User: My target is a bacterial sulfurtransferase TusA family protein: MKPKADHYLDLRGIIPPISLLKVTQMFREMKPNEILEILGRDPDTRTDMFKILPDFAYDLIVMEEMEQDASYRVQVKKRTDIRNK
My starting antibody Fv is: VH: QVQLVQSGSELKKPGASVRISCKASGYTITDSGMNWVRQAPGQGLEWMGWIYAGAGEATYAQAFTGRFVFSLDTSVNTAYLQINSLEAGDTAVYYCARLDKELGRALAYWGQGTLVTVSS VL: QSALTQPPSASGSPGQSVTISCTGTSSEILSFFFLSWYQQHPGSAPKLIIYEGSKRPSGVPDRFSGSKSGNTASLTVSGLQAEDEADYYCSSLAINNRTVFGGGTKLTVL
How does it sit?

Reply: All structures and binding outcomes here are computed, not measured. Numbering is sequential along each chain, and residues without VH or VL belong to the target.

VH Trp50, Tyr52 and Leu99 gather around Phe56, while VH Thr30 and Gly54 hold the loop at Ile82 and Arg83. VH Lys101 and Glu102 pair with Asp55 and Lys51. VL covers Arg46, Phe50, Leu60 and Met63.

User: VH Gly54 hydrogen-bonds to Ile82, backbone to backbone. Is the binder improved by aspartate in its place?

Reply: It appears not; predicted binding hardly changes. The aspartate finds no steady partner, but new VL hydrogen bonds to Leu60 and Glu65 may compensate. The starting design remains the template for further substitutions.

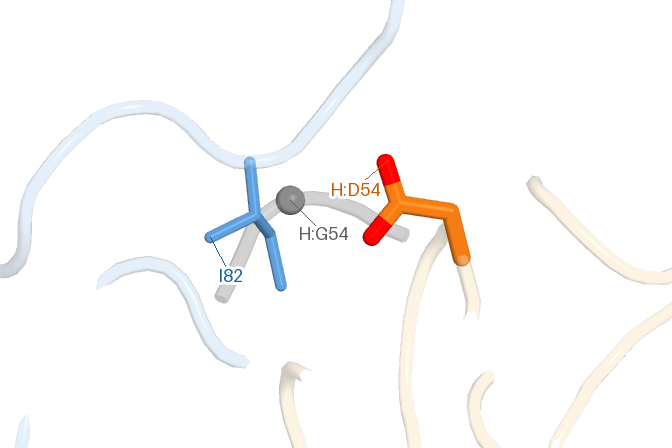
Aspartate in place of VH Gly54 near Ile82, old binder overlaid on the new pose, with old side chains gray, new orange and target residues blue. The close-ups each come from a single predicted structure, whose polar contacts are dashed; a bond that most other predictions lack is treated as absent in the text.

User: VL Asn96 grazes Asp59. What does tyrosine in its place do?

Reply: Predicted binding strengthens, and tyrosine joins the template. It packs against Asp59 and Ile61, with a backbone hydrogen bond to Leu60. Its broad ring probably covers this strand better.

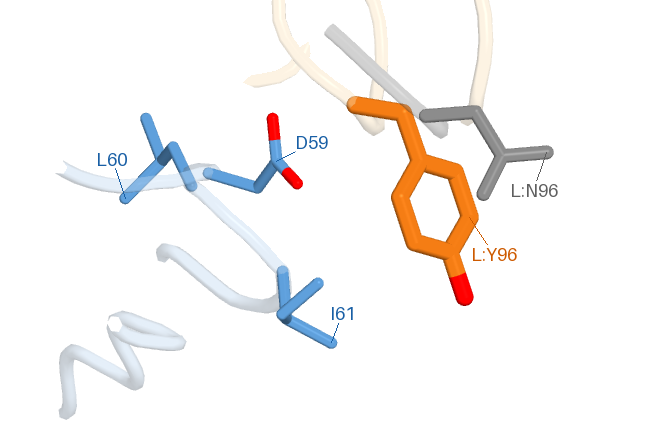
Tyrosine in place of VL Asn96, with Asp59, Leu60 and Ile61.

User: VH Ala53 brushes Ile82 and Arg83; VL Phe34 contacts Phe50, Leu60 and Met63. Would ordering methionine and tyrosine in their respective places give me a better binder?

Reply: No, a worse one is predicted. Methionine makes no lasting contact, tyrosine loses Phe50, and the backbone bonds to Ile82 and Arg83 disappear. Either substitution could be responsible; neither stays.

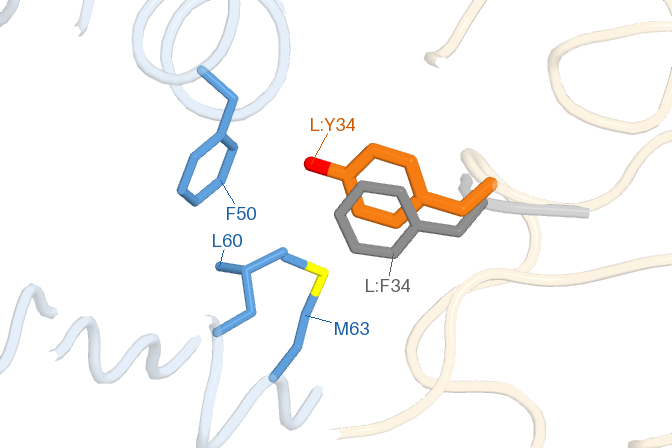
Tyrosine in place of VL Phe34, with Phe50, Leu60 and Met63.

User: VL Asn97 hydrogen-bonds to the Tyr58 and Leu60 backbones. Does threonine in its place help?

Reply: Apparently not; modelled binding is about level, so asparagine stays. Threonine keeps the Leu60 bond, which may suffice, and VL Phe33 picks up Arg46.

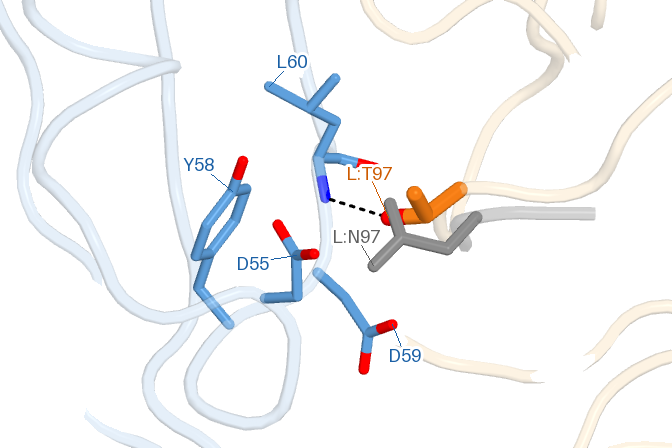
Threonine in place of VL Asn97, with Tyr58, Asp59 and Leu60.

User: VL Lys55 has no steady contact, and VL Ile95 skims Leu60 and Ile61. Identify the impact of arginine and valine in their respective places.

Reply: Predicted binding strength increases, and both enter the template. Arginine stays clear of the target, while valine packs against Ile61. A snugger fit is plausible, though neither substitution is tested alone.

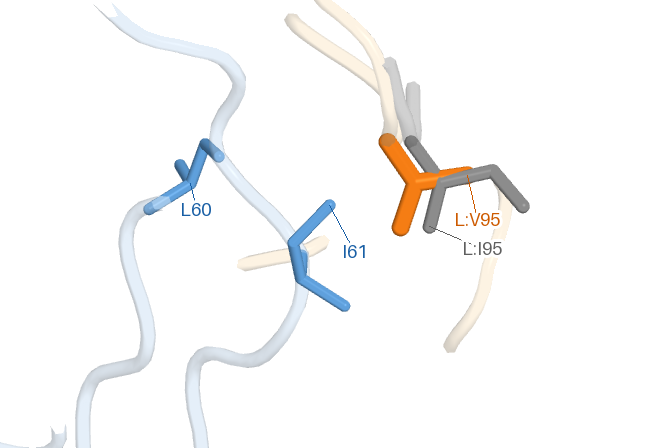
Valine in place of VL Ile95, with Leu60 and Ile61.

User: VH Ala55 grazes Arg79 and Thr80; VL Tyr96 lies along Asp59 to Ile61. Should I order serine and asparagine in their respective places?

Reply: No, this binder is predicted to be far worse, and the template stands. Serine only brushes Arg83, asparagine only brushes Asp59, and VH Gly54 releases Ile82. Undoing the earlier tyrosine gain likely contributes.

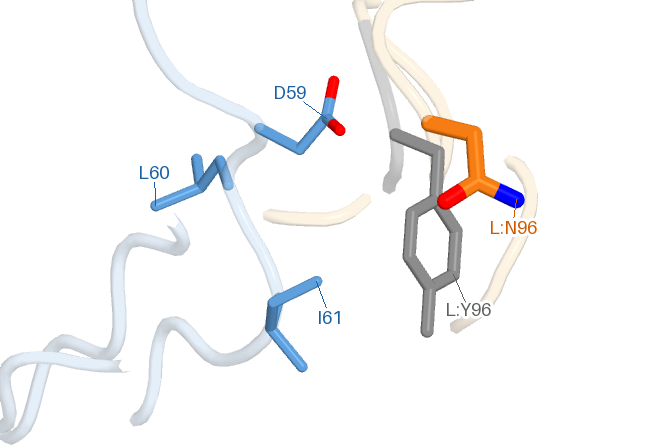
Asparagine in place of VL Tyr96, with Asp59, Leu60 and Ile61.

User: VH Gly33 lightly touches Phe56, and VH Gly54 bonds to Ile82. Is the binder improved by proline and aspartate in their respective places?

Reply: It appears not; predicted binding worsens greatly, so both glycines stay. Proline packs against Phe56 and aspartate forms a salt bridge with Arg83, but hydrogen bonds to Ile82 and Arg83 vanish, along with packing on Arg79. Replacing flexible glycines may distort these loops.

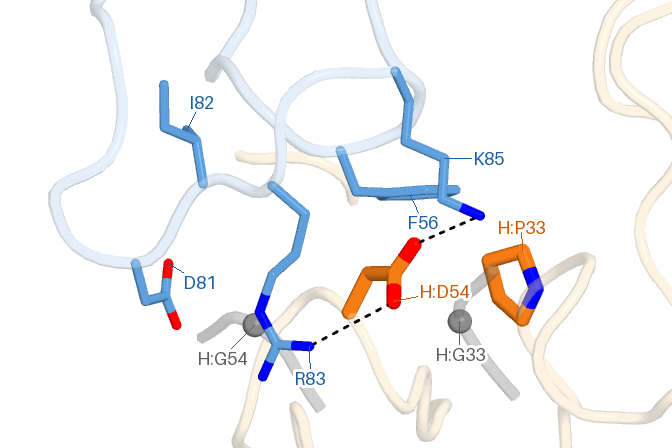
Aspartate in place of VH Gly54 and proline in place of VH Gly33, with Phe56, Ile82 and Arg83.

User: VL Phe33 rests against Arg46. How does leucine in its place affect binding?

Reply: Predicted strength rises, and the template takes leucine. It also rests against Arg46, so the contacts don't explain the gain.

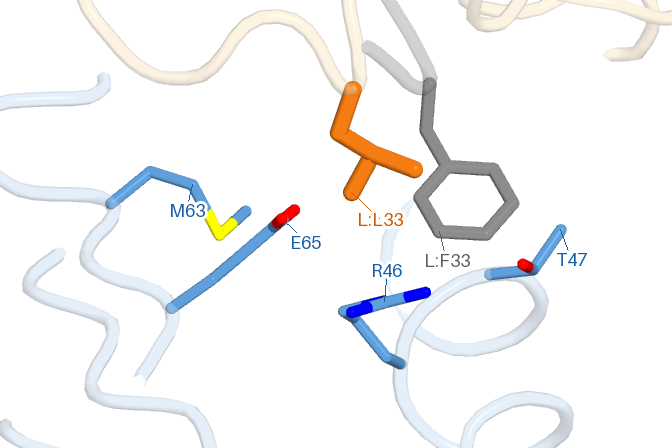
Leucine in place of VL Phe33, with Arg46 and Thr47.

User: VH Ser32 skims Asp55 and Phe56; VL Tyr96 covers Asp59 and Ile61. Would aspartate and serine in their respective places make a better binder?

Reply: No, a much worse one is expected, and both are dropped. Aspartate sits near Asp55, probably repelling it, while serine scarcely reaches the strand. VH Trp50 and Leu99 also lose Phe56.

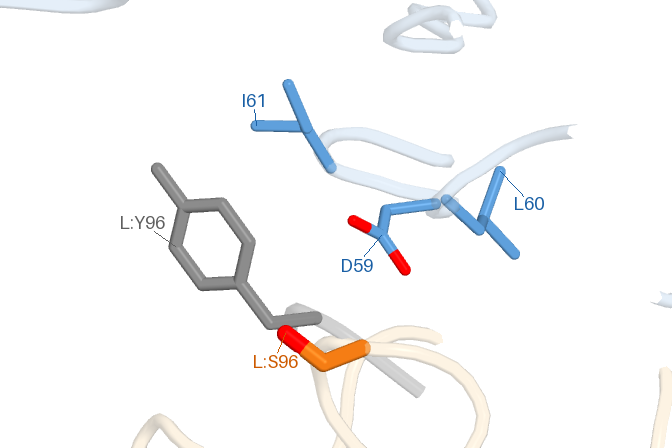
Serine in place of VL Tyr96, with Asp59, Leu60 and Ile61.

User: VH Ser32 still skims Asp55 and Phe56, and VH Gly56 grazes Ile82. Do tyrosine and threonine in their respective places help?

Reply: It appears not; modelled binding falls steeply, and neither is kept. Tyrosine adds no firm contact. Threonine packs against and hydrogen-bonds to Asp81, but the bonds to Ile82 and Arg83 go, apparently a poor trade.

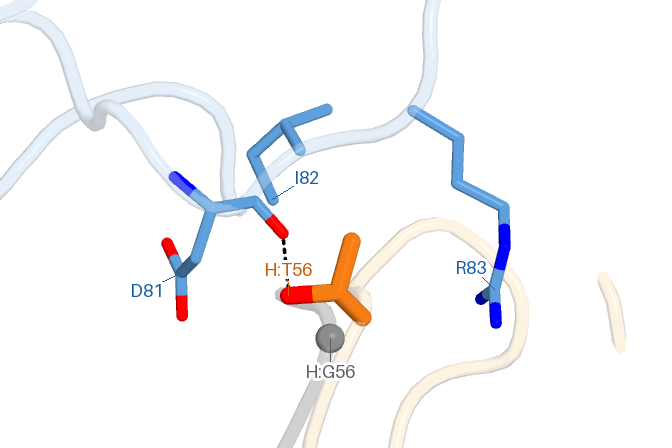
Threonine in place of VH Gly56, with Asp81, Ile82 and Arg83.

User: VL Ser31 contacts Met63. What is the impact of glutamine in its place, plus aspartate in place of VH Ser32, beside Asp55 and Phe56?

Reply: Predicted binding strength decreases sharply, so both serines remain. Glutamine bonds to the Met63 backbone, but packing on Lys51, Phe56 and Arg79 thins. Aspartate again sits near Asp55, making repulsion a suspect.

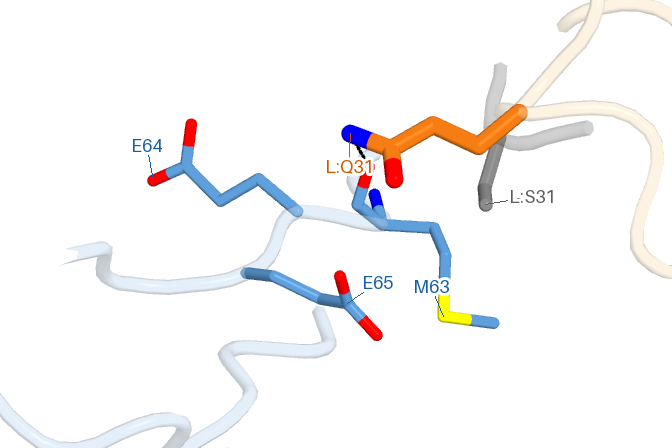
Glutamine in place of VL Ser31, with Met63 and Glu65.

User: VH Leu99 presses against Phe56, and VH Arg105 hydrogen-bonds to Tyr58. Are threonine and phenylalanine in their respective places worth ordering?

Reply: No, the prediction is far worse, leaving the template unchanged. Phenylalanine reaches Phe50, but threonine loses Phe56, and VH Lys101 releases the Leu53 backbone. Stripping hydrophobic cover from Phe56 may be part of the cost.

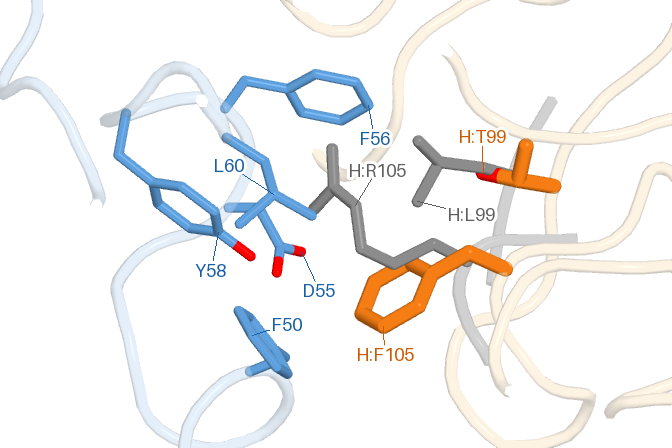
Phenylalanine in place of VH Arg105 and threonine in place of VH Leu99, with Phe50, Phe56 and Tyr58.

User: On this template, does aspartate alone in place of VH Gly54, Ile82's partner, improve things?

Reply: It appears not; predicted binding worsens, and glycine stays. Aspartate has no steady contact, and hydrogen bonds to Leu53 and Asp59 go, although VH Glu57 gains Arg79 and Ile82. Unlike in the first round, the gains seemingly fail to compensate.

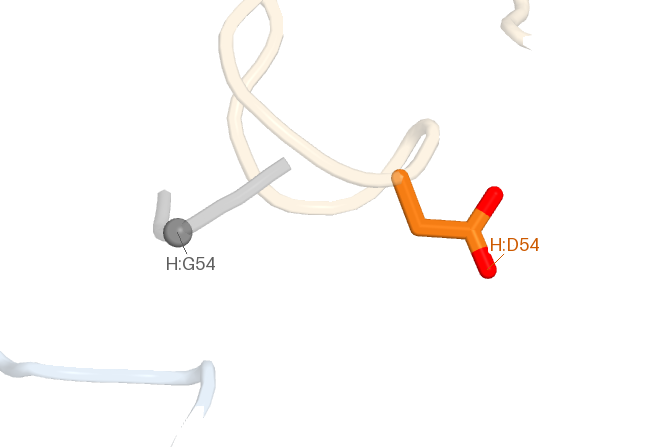
Aspartate in place of VH Gly54, with the old binder overlaid on the new pose.

User: VH Ala55 just reaches Arg79. What does serine alone in its place do?

Reply: Predicted binding weakens, so alanine stays. Serine makes no stable contact, but so small a change explains little.

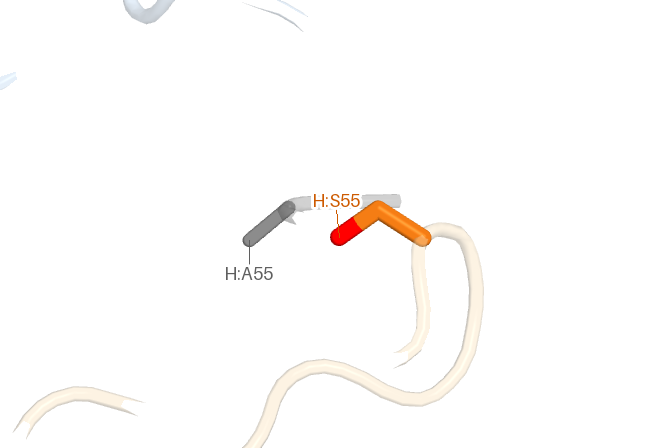
Serine in place of VH Ala55, with the old binder overlaid on the new pose.

User: VH Asp31 brushes Asp55 and Arg83; VH Gly54 holds Ile82. Would ordering proline and valine in their respective places get me a better binder?

Reply: No, a far worse one is predicted, and both are discarded. Proline merely grazes Phe56, and valine Arg83. Hydrogen bonds to Ile82, Arg83 and Tyr58 disappear, perhaps because stiffer residues reshape the loops.

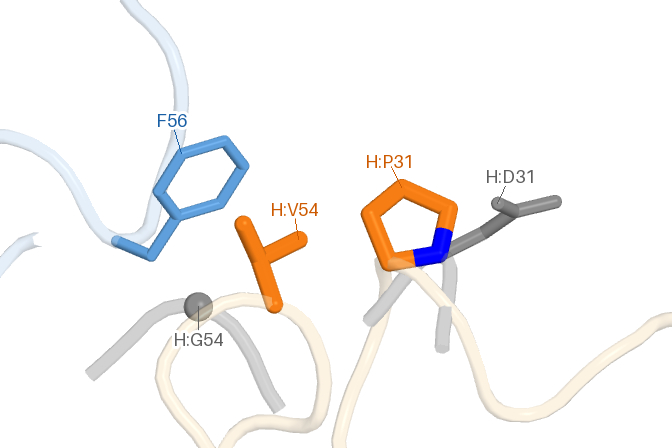
Valine in place of VH Gly54 and proline in place of VH Asp31 near Phe56, with the old binder overlaid on the new pose.

User: VH Arg105 bonds to Tyr58, and VL Thr99 has no steady contact. Is the binder improved by histidine and tyrosine in their respective places?

Reply: It appears so in the prediction, and both join the template. Histidine packs against Phe50 and hydrogen-bonds to its backbone, a combination suited to a polar ring. Tyrosine stays off the target, though an indirect contribution is possible.

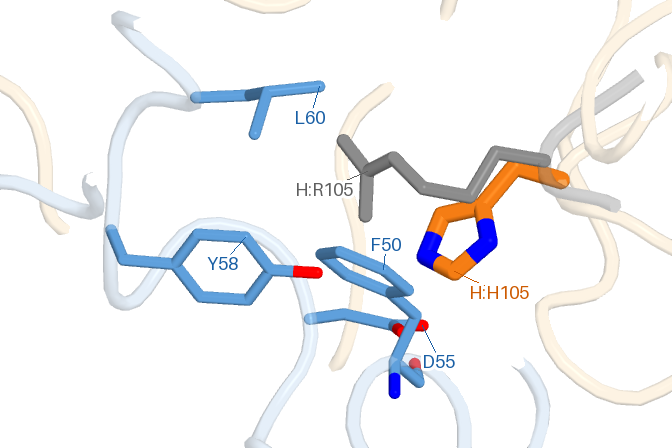
Histidine in place of VH Arg105, with Phe50 and Tyr58.

User: Which design is best overall?

Reply: That last one, predicted to bind far better than the start, with a confidently modelled interface. It carries VH His105 and VL Leu33, Arg55, Val95, Tyr96 and Tyr99: VH: QVQLVQSGSELKKPGASVRISCKASGYTITDSGMNWVRQAPGQGLEWMGWIYAGAGEATYAQAFTGRFVFSLDTSVNTAYLQINSLEAGDTAVYYCARLDKELGHALAYWGQGTLVTVSS VL: QSALTQPPSASGSPGQSVTISCTGTSSEILSFLFLSWYQQHPGSAPKLIIYEGSRRPSGVPDRFSGSKSGNTASLTVSGLQAEDEADYYCSSLAVYNRYVFGGGTKLTVL

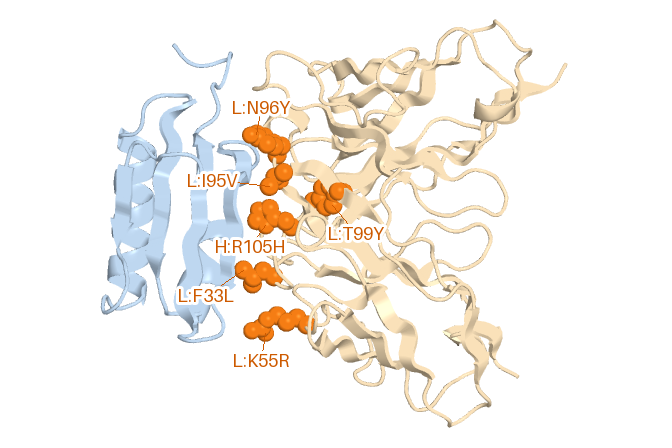
The final complex, target pale blue and binder pale orange, with substituted side chains as orange spheres.

User: What does this target want from a binder?

Reply: The predictions favor hydrophobic cover for Phe56 from VH Trp50, Tyr52 and Leu99, and for Phe50 and Leu60 from VL Phe34. They favor aromatic VL Tyr96 along Asp59 to Ile61, compact VL Val95 beside it, and VL Leu33 against Arg46. VH His105 and Lys101 supply hydrogen bonds to exposed target backbone, while VL Glu52 complements Lys51.

They also favor keeping VH positions 53 to 56 small, with Gly54 bonding to Ile82 and VH Thr30 and Tyr52 holding Arg83. Avoid serine at VH 55 and, judging from paired substitutions only, a negative charge at VH 32, prolines at VH 31 or 33, and small side chains at VL 96.